Client: The target is a thioredoxin-like fold domain-containing protein from Bacillota: MSEFASAFNLISAVAAEEAINTQEKVILFVGRPTCPYCQRFEPKLTTVVKANNLTVDYLHSEDFSQFENIQAFRDKYGIKTVPGLLVAENGQVRVVCDSSLSEEEILDFIG

The starting nanobody is: QVKLEESGGGLVQAGGSLRLSCAASGSISIINEMGWFRQAPGKEREFVADIDLRDGKTYYADSVKGRFTIYRDNYKNTVYLQMNSLKPEDTAVYYCNAAGRSPDYNYWGQGTQVTVSS

The two are predicted to dock like this:
């Protein structure tokens, strides 16, 4: 059994929206364990998170108990595909959906 | 237009070794990384190993760490997966994958069967 996203803090779509509106910086990974592209991206993100002592939240994109909330959240922030990496900081939100980012590019995106 | 051709699969006894190869051709300059996934009958495709062609860093699924090694040929657009200490649970079709900057730059090989007998 994989340790998919075990280094991240699982949250709901509602909690993610609240975090974006209330915290100085939010780093959010959107994905699912059954997606091949997410499986490629997650180890790279995990390495960056551990090496830089970062806190990253994880939204499971196929948590069907939250289906409508997740879809609304993804539509609002333009998270068209998974894996998605969202950073909210200084009143700005940026998103990238690119599983082939290198560790350096991930860290640059996080800021 | 990237084409991937896998080879090296076959039947091997538990504890044995195989080396898979994946040769990339076509518009290879758009590819940032190459890797291997596998799919056993009745199961979902799962990640095995990946190599970033830009900096050479490698990544492995926990189930294969220490047994499998991914590497590239400096002279060819070819990536290899050395599989040692093979177990029956490694039995699957192994697919080469190449990925670039965006979801549109994602290519799969046709797969090569690996069968590990006990």
């Amino acid at each position: 059994m994989s340790e998919f996203a075990s280094a991240f803090n699982l949250i709901s779509a509602v909690a993610a929206e609240e975090a974006i509106n209330t915290q100085e910086k939010v780093i959010l990974f959107v994905g699912r364990p059954t997606c091949p592209y997410c499986q490629r991206f997650e180890p790279k993100l995990t390495t960056v998170v551990k090496a830089n002592n970062l806190t990253v939240d994880y939204l499971h994109s196929e948590d069907f108990s939250q289906f409508e909330n997740i879809q609304a959240f993804r539509d609002k922030y333009g998270i068209k595909t998974v894996p998605g990496l969202l950073v909210a900081e200084n009143g700005q939100v940026r998103v990238v959906c690119d599983s082939s980012l290198s560790e350096e590019e991930i860290l640059d995106f996080i800021g | 237009q990237v084409k991937l051709e896998e080879s090296g699969g076959g039947l091997v006894q538990a504890g044995g070794s195989l080396r898979l190869s994946c040769a990339a051709s076509g518009s290879i300059s758009i590819i940032n990384e190459m890797g291997w996934f596998r799919q056993a009958p009745g199961k979902e495709r799962e990640f095995v190993a990946d190599i970033d062609l830009r900096d050479g860093k490698t990544y492995y699924a926990d189930s294969v760490k220490g047994r499998f090694t991914i590497y590239r040929d400096n002279y060819k657009n070819t990536v290899y997966l050395q599989m040692n200490s093979l177990k029956p649970e490694d039995t699957a079709v192994y697919y080469c994958n190449a990925a670039g900057r965006s979801p549109d730059y994602n290519y799969w090989g046709q797969g090569t069967q690996v069968t590990v007998s006990s």

How does it sit?

Consultant: All structures and binding effects here are model predictions, not experimental findings. Numbering runs sequentially along each chain.

Binder framework residues Phe37, Phe47 and Trp108 rest on a target helix carrying Pro36, Gln39 and Arg40. Binder Glu33, Asp50 and Asn97 also meet Arg40, and Glu33 pairs with target Lys44. In CDR2, Arg54 and Lys57 form salt bridges with target Glu105 and Glu103, while Tyr59 lies against target Pro43, Lys44 and Glu103. Binder Asn32, Gly100 and Arg101 hydrogen-bond to the target's loop residue Ser100.

Client: What happens with N32T, K57R and G100V?

Consultant: Predicted binding is greatly reduced. Binder Asn32 and Gly100 hydrogen-bond to target Ser100 in the starting design, and Lys57 pairs with target Glu103. The variant has no reliable pose, so no single mutation can be blamed. The start remains the template, our running best.

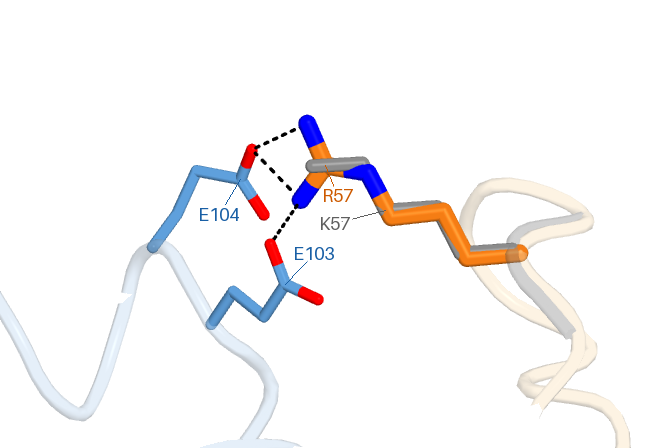
K57R beside target Glu103 and Glu104, with the old side chain gray, the new one orange and target residues blue. Each close-up shows one of several predicted models, with close polar atoms joined by dashes; the text goes by what most predictions agree on, which may be fewer bonds.

Client: And K57L, Y59P and R101K?

Consultant: This scores far below the template, with no dependable pose. Leucine cannot keep Lys57's salt bridge to target Glu103, and proline lacks Tyr59's aromatic ring and hydroxyl. Those losses may matter, though the CDR3 mutation is not separated from them.

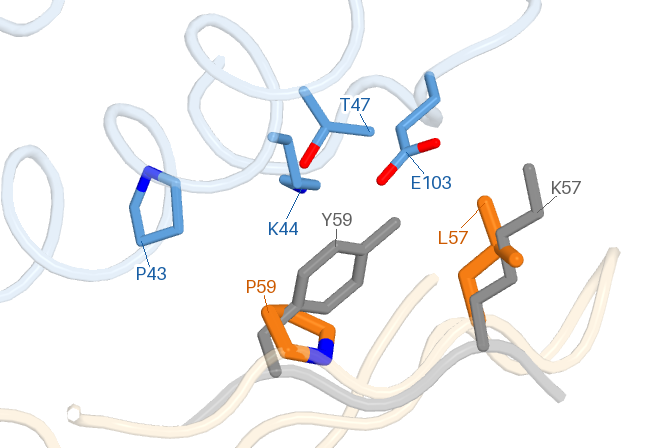
Y59P and K57L with target Pro43, Lys44, Thr47 and Glu103.

Client: What about R101L alone?

Consultant: Predicted binding is essentially unchanged, so the template stays. The backbone hydrogen bond from this CDR3 position to target Ser100 goes, and leucine only grazes target Asp98, Ser100 and Glu105. Binder Trp108 gains a hydrogen bond to target Tyr37, perhaps compensating.

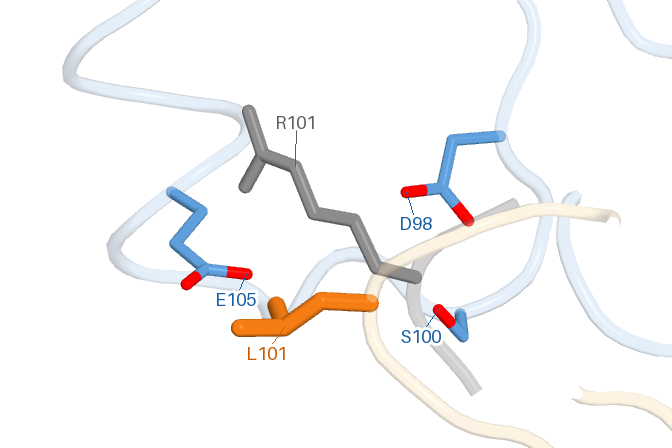
R101L with target Asp98, Ser100 and Glu105.

Client: How does N32V fare?

Consultant: The modelled interaction gets stronger, and this becomes the template. Valine in CDR1 gives up asparagine's hydrogen bond to target Ser100 and only brushes it. Binder Gly100 also loses its bond to that serine, while Glu33 gains one. The new partner may suit the serine better, but the contacts do not fully explain the gain.

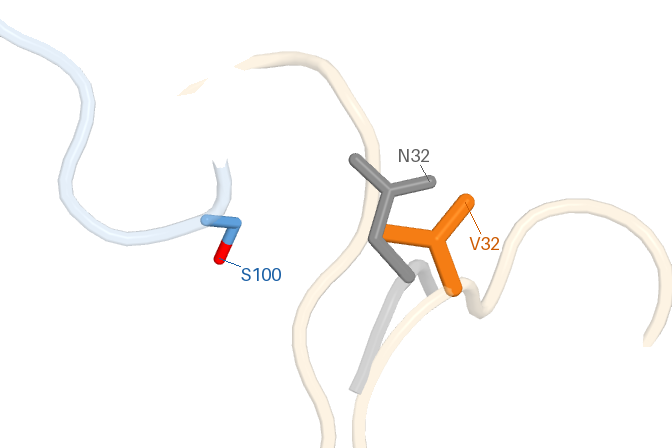
N32V beside target Ser100.

Client: What do D104R, Y105D and N106D do in CDR3?

Consultant: Predicted binding is improved, and all three carry forward. Binder positions 104 and 105 have no steady target contact before or after. Asp106 packs and hydrogen-bonds with target Tyr37 just as asparagine does, and a salt bridge from binder Asp50 to target Arg40 is lost. These contacts leave the improvement unexplained.

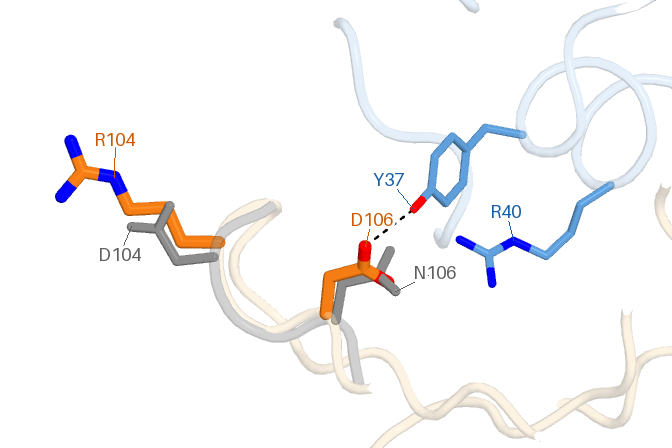
N106D and D104R with target Tyr37 and Arg40.

Client: How about D50Q, Y59E and P103N?

Consultant: The modelled interaction gets much weaker, and no convincing pose emerges. Binder Pro103 has no steady contact to lose. However, D50Q removes a negative charge beside target Arg40, and Y59E puts one near target Glu103 in place of a well-packed ring. Either could be costly.

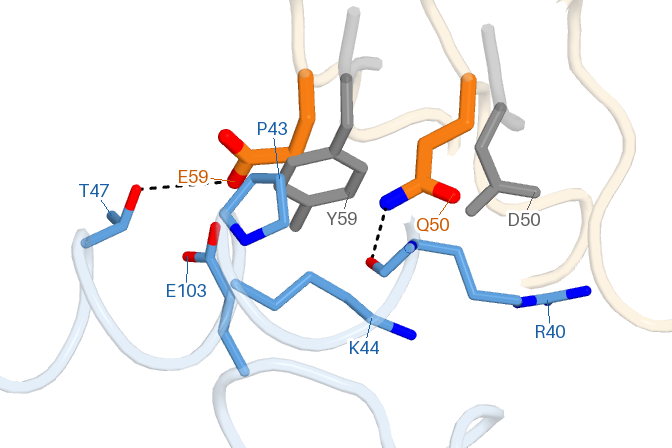
Y59E and D50Q with target Arg40, Pro43, Lys44, Thr47 and Glu103.

Client: And N97S?

Consultant: It scores far below the template. Serine at this CDR3 position still hydrogen-bonds to target Arg40, but binder Asp50 no longer packs against that arginine, and Glu33 loses its bond to target Ser100. Asparagine's longer reach may hold the surrounding contacts in place.

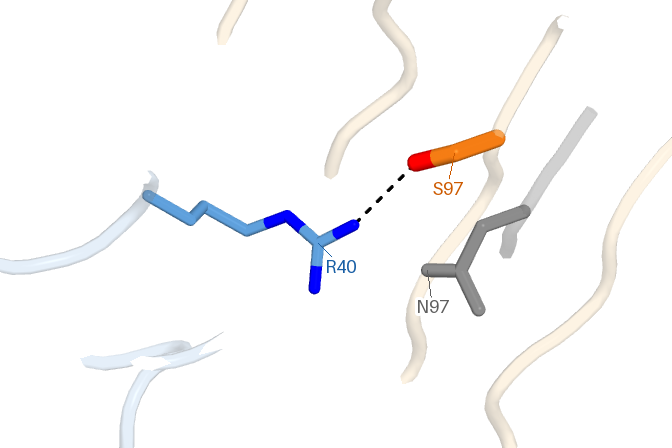
N97S beside target Arg40.

Client: What comes of R54F, R101Y and D106N?

Consultant: Predicted binding is sharply reduced, leaving the pose uncertain. In the template, both binder arginines form salt bridges with target Glu105, which aromatic rings cannot replace. That seems a likelier cause than restoring Asn106, which has already shown the same contacts with target Tyr37 as aspartate.

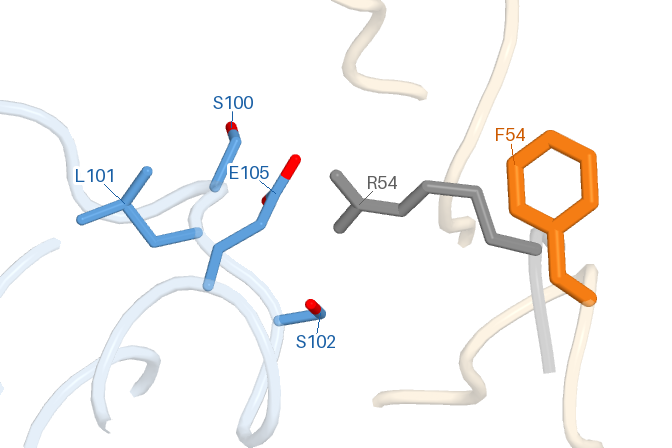
R54F with target Ser100, Leu101, Ser102 and Glu105.

Client: What about D50N, Y59F and D106G?

Consultant: This trial also lands far below the template, without a trustworthy pose. The binder gives up an acid beside target Arg40, the hydroxyl that bonds to target Glu103, and the side chain touching target Tyr37. Keeping a ring at position 59 is not enough in this combination.

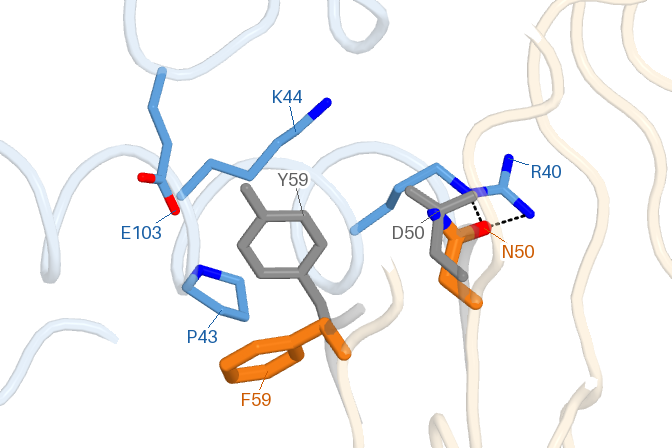
Y59F and D50N with target Arg40, Pro43, Lys44 and Glu103.

Client: And E33S, R54T and A99R?

Consultant: The modelled interaction gets far weaker, and its geometry is unresolved. Short, neutral side chains cannot reproduce Glu33's salt bridges to target Arg40 and Lys44, or Arg54's to target Glu105. Binder Ala99 sits just within reach of target Arg40, so an arginine there might add repulsion.

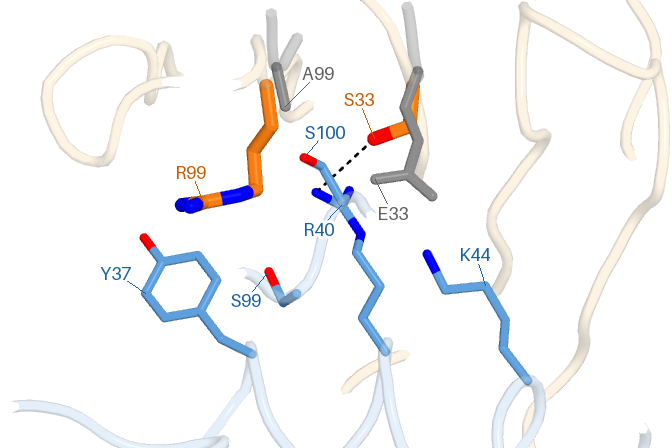
E33S and A99R with target Tyr37, Arg40, Lys44, Ser99 and Ser100.

Client: How do R54Q, Y59Q and R101W compare?

Consultant: They score well below the template, a large drop with no reliable pose. Both binder charges paired with target Glu105 disappear, along with the ring lying on target Pro43 and Lys44. Glutamine can hydrogen-bond, but offers neither charge nor an aromatic face.

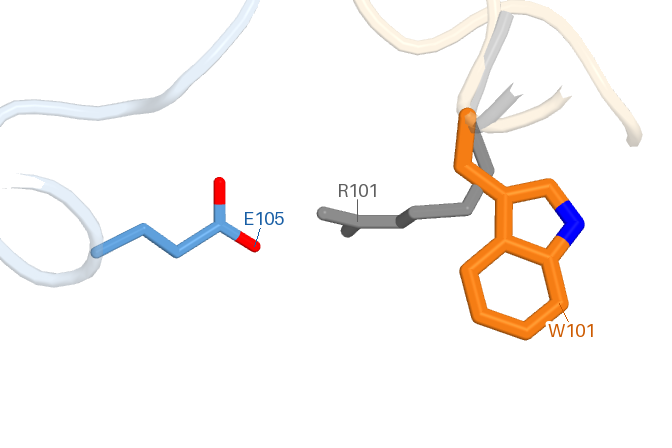
R101W, laid onto the earlier design's pose, beside target Glu105.

Client: What does R101L do on the current template?

Consultant: This time predicted binding is reduced. Binder Arg101 now has a salt bridge to target Glu105, whereas leucine only skims target Asp98. Binder Glu33 also loses its bond to target Ser100, though Pro103 gains packing against Asp98. The mutation probably costs more here because there is a charge pair to lose.

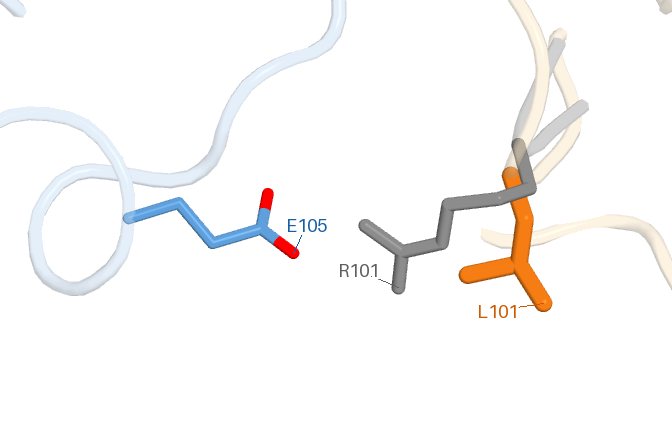
R101L beside target Glu105.

Client: And K57Y in CDR2?

Consultant: The modelled interaction gets much weaker. Tyrosine still packs against target Glu103 but cannot form lysine's salt bridge, and a new pair between binder Glu44 and target Arg32 does not make up for it. Positive charge appears to matter here, although the earlier trial containing K57R suggests it is no guarantee.

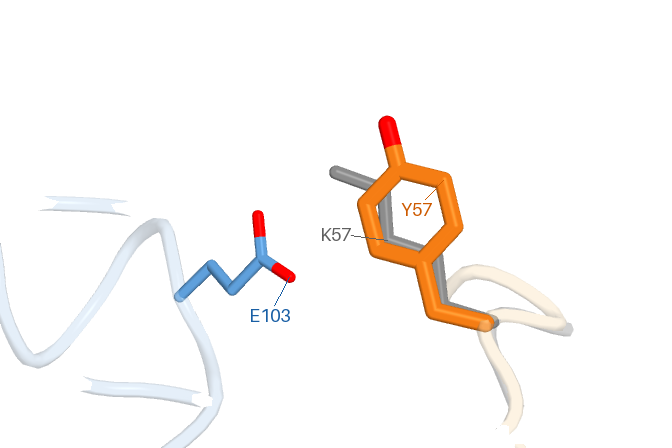
K57Y beside target Glu103.

Client: What happens with D106Q?

Consultant: It scores above the template and replaces it. Glutamine keeps the packing against target Tyr37 but shifts its hydrogen bond from that tyrosine to target Arg40. Binder Pro103 also settles against target Asp98. Engaging Arg40 from this CDR3 position may account for the gain.

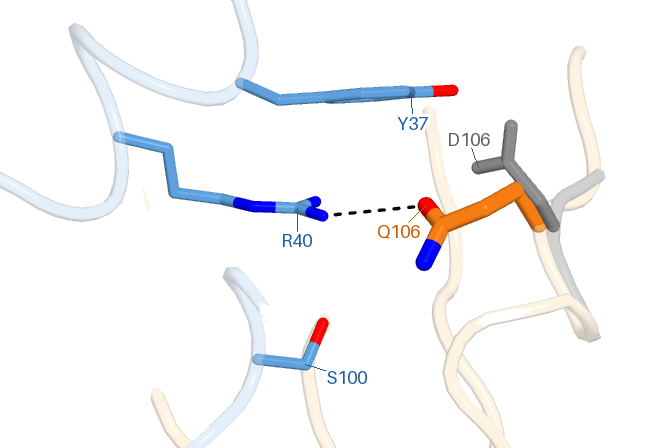
D106Q with target Tyr37, Arg40 and Ser100.

Client: What about E33Q, R54S and Q106V?

Consultant: Predicted binding is heavily reduced, and no pose is dependable. Glutamine keeps Glu33's shape but not its charge toward target Arg40 and Lys44. Serine cannot form a salt bridge with target Glu105, and valine's side chain cannot hydrogen-bond to Arg40. The individual costs are unknown.

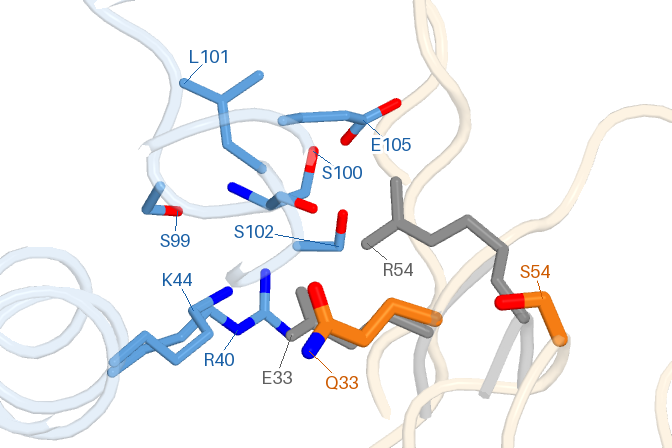
E33Q and R54S with target Arg40, Lys44, Ser99 through Ser102, and Glu105.

Client: And E33R, R54Y and P103M?

Consultant: The variant scores far below the template and lacks a clear pose. E33R places a positive charge where the target presents Arg40 and Lys44, plausibly turning attraction into repulsion. The binder also gives up the arginine paired with target Glu105 and the proline resting on target Asp98.

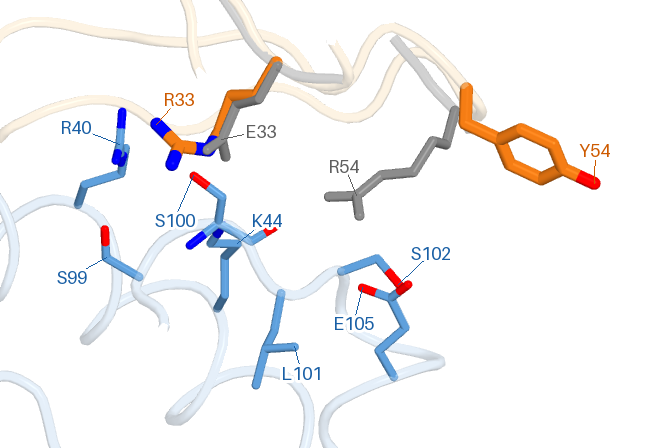
E33R and R54Y, laid onto the earlier design's pose, with target Arg40, Lys44, Ser99 through Ser102, and Glu105.

Client: What does G100S do?

Consultant: Predicted binding is about unchanged, and the template stays. Neither residue makes steady target contact, but the CDR3 neighbours shift. Binder Arg101 gains a salt bridge to target Asp98 and a hydrogen bond to the backbone of target Ser100, while Arg104 replaces Pro103 against Asp98.

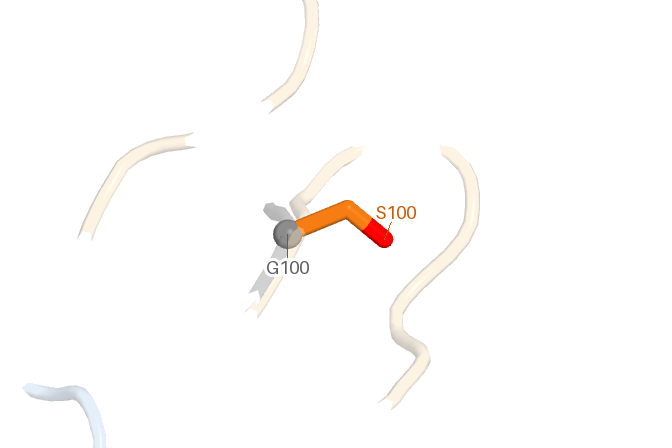
G100S, with no target residue close enough to be drawn.

Client: And G100S together with R101K and Q106D?

Consultant: The modelled interaction gets stronger, making this the template. Binder Ser100 still has no steady contact. Where Arg101 only grazes target Asp98, Lys101 forms salt bridges with both Asp98 and Glu105. Binder Asp106 stays against target Tyr37 and pairs with target Arg40.

Binder Arg104 now pairs with Asp98 too and hydrogen-bonds to target Ser100, despite sitting near Arg40's like charge. Some packing from binder Glu33 and Pro103 is lost. The added charge pairs may explain the gain, but no one mutation earns the credit.

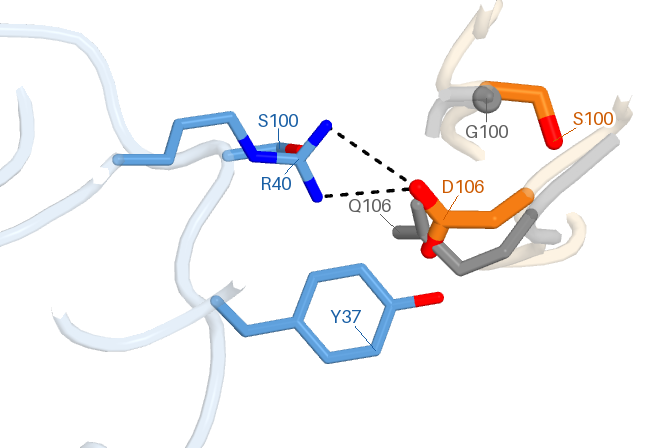
Q106D and G100S with target Tyr37, Arg40 and Ser100.

Client: How about S100G, K101R and R104D?

Consultant: Predicted binding is reduced, so these are not kept. Binder Gly100 just brushes target Ser100, and Arg101 retains both of lysine's salt bridges. Asp104, however, loses arginine's contacts with target Asp98 and Ser100. Binder Asp106 trades its salt bridge to target Arg40 for a hydrogen bond to target Tyr37, while Glu33 regains packing on Arg40. The charge reversal near Asp98 is a plausible cause, though it is not isolated.

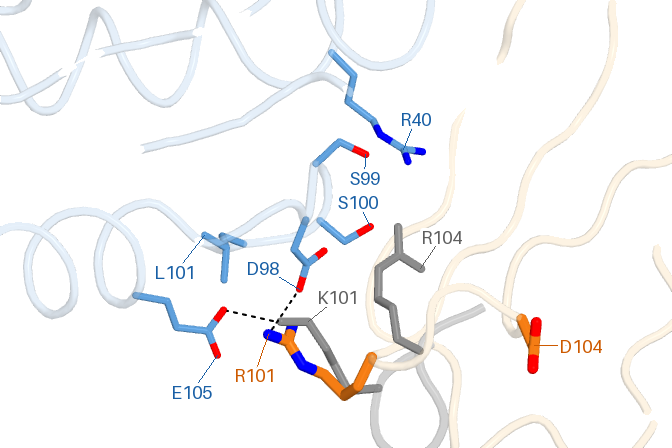
K101R and R104D with target Arg40, Asp98 through Leu101, and Glu105.

Client: Which design is best overall?

Consultant: The one carrying N32V, G100S, R101K, D104R, Y105D and N106D. It scores far above the start, with a confidently predicted interface: QVKLEESGGGLVQAGGSLRLSCAASGSISIIVEMGWFRQAPGKEREFVADIDLRDGKTYYADSVKGRFTIYRDNYKNTVYLQMNSLKPEDTAVYYCNAASKSPRDDYWGQGTQVTVSS

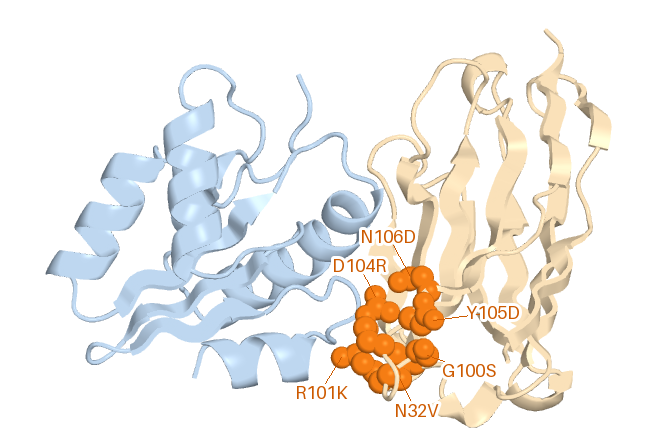
The whole final complex, with the target pale blue, the binder pale orange and side chains differing from the start as orange spheres.

Client: So what does this target want from a binder?

Consultant: The predictions favor matching two oppositely charged patches. Target Arg40 and Lys44 suit acidic and polar partners: binder Glu33, Asp50, Asn97 and Asp106, with glutamine also workable at 106. Target Asp98, Glu103 and Glu105 suit long, positive side chains: binder Arg54, Lys57, Lys101 and Arg104. Aromatic binder residues Phe37, Phe47, Tyr59 and Trp108 cover the target helix from Pro36 to Lys44, and valine is preferred to asparagine at binder position 32.

The clearest things to avoid are shortening binder Asn97 to serine, replacing Lys57 with tyrosine, and putting leucine at 101 once that position has a salt bridge. Every variant altering binder Glu33, Asp50, Arg54 or Tyr59 also scores far lower, but always alongside other mutations, so the case for keeping each is less direct.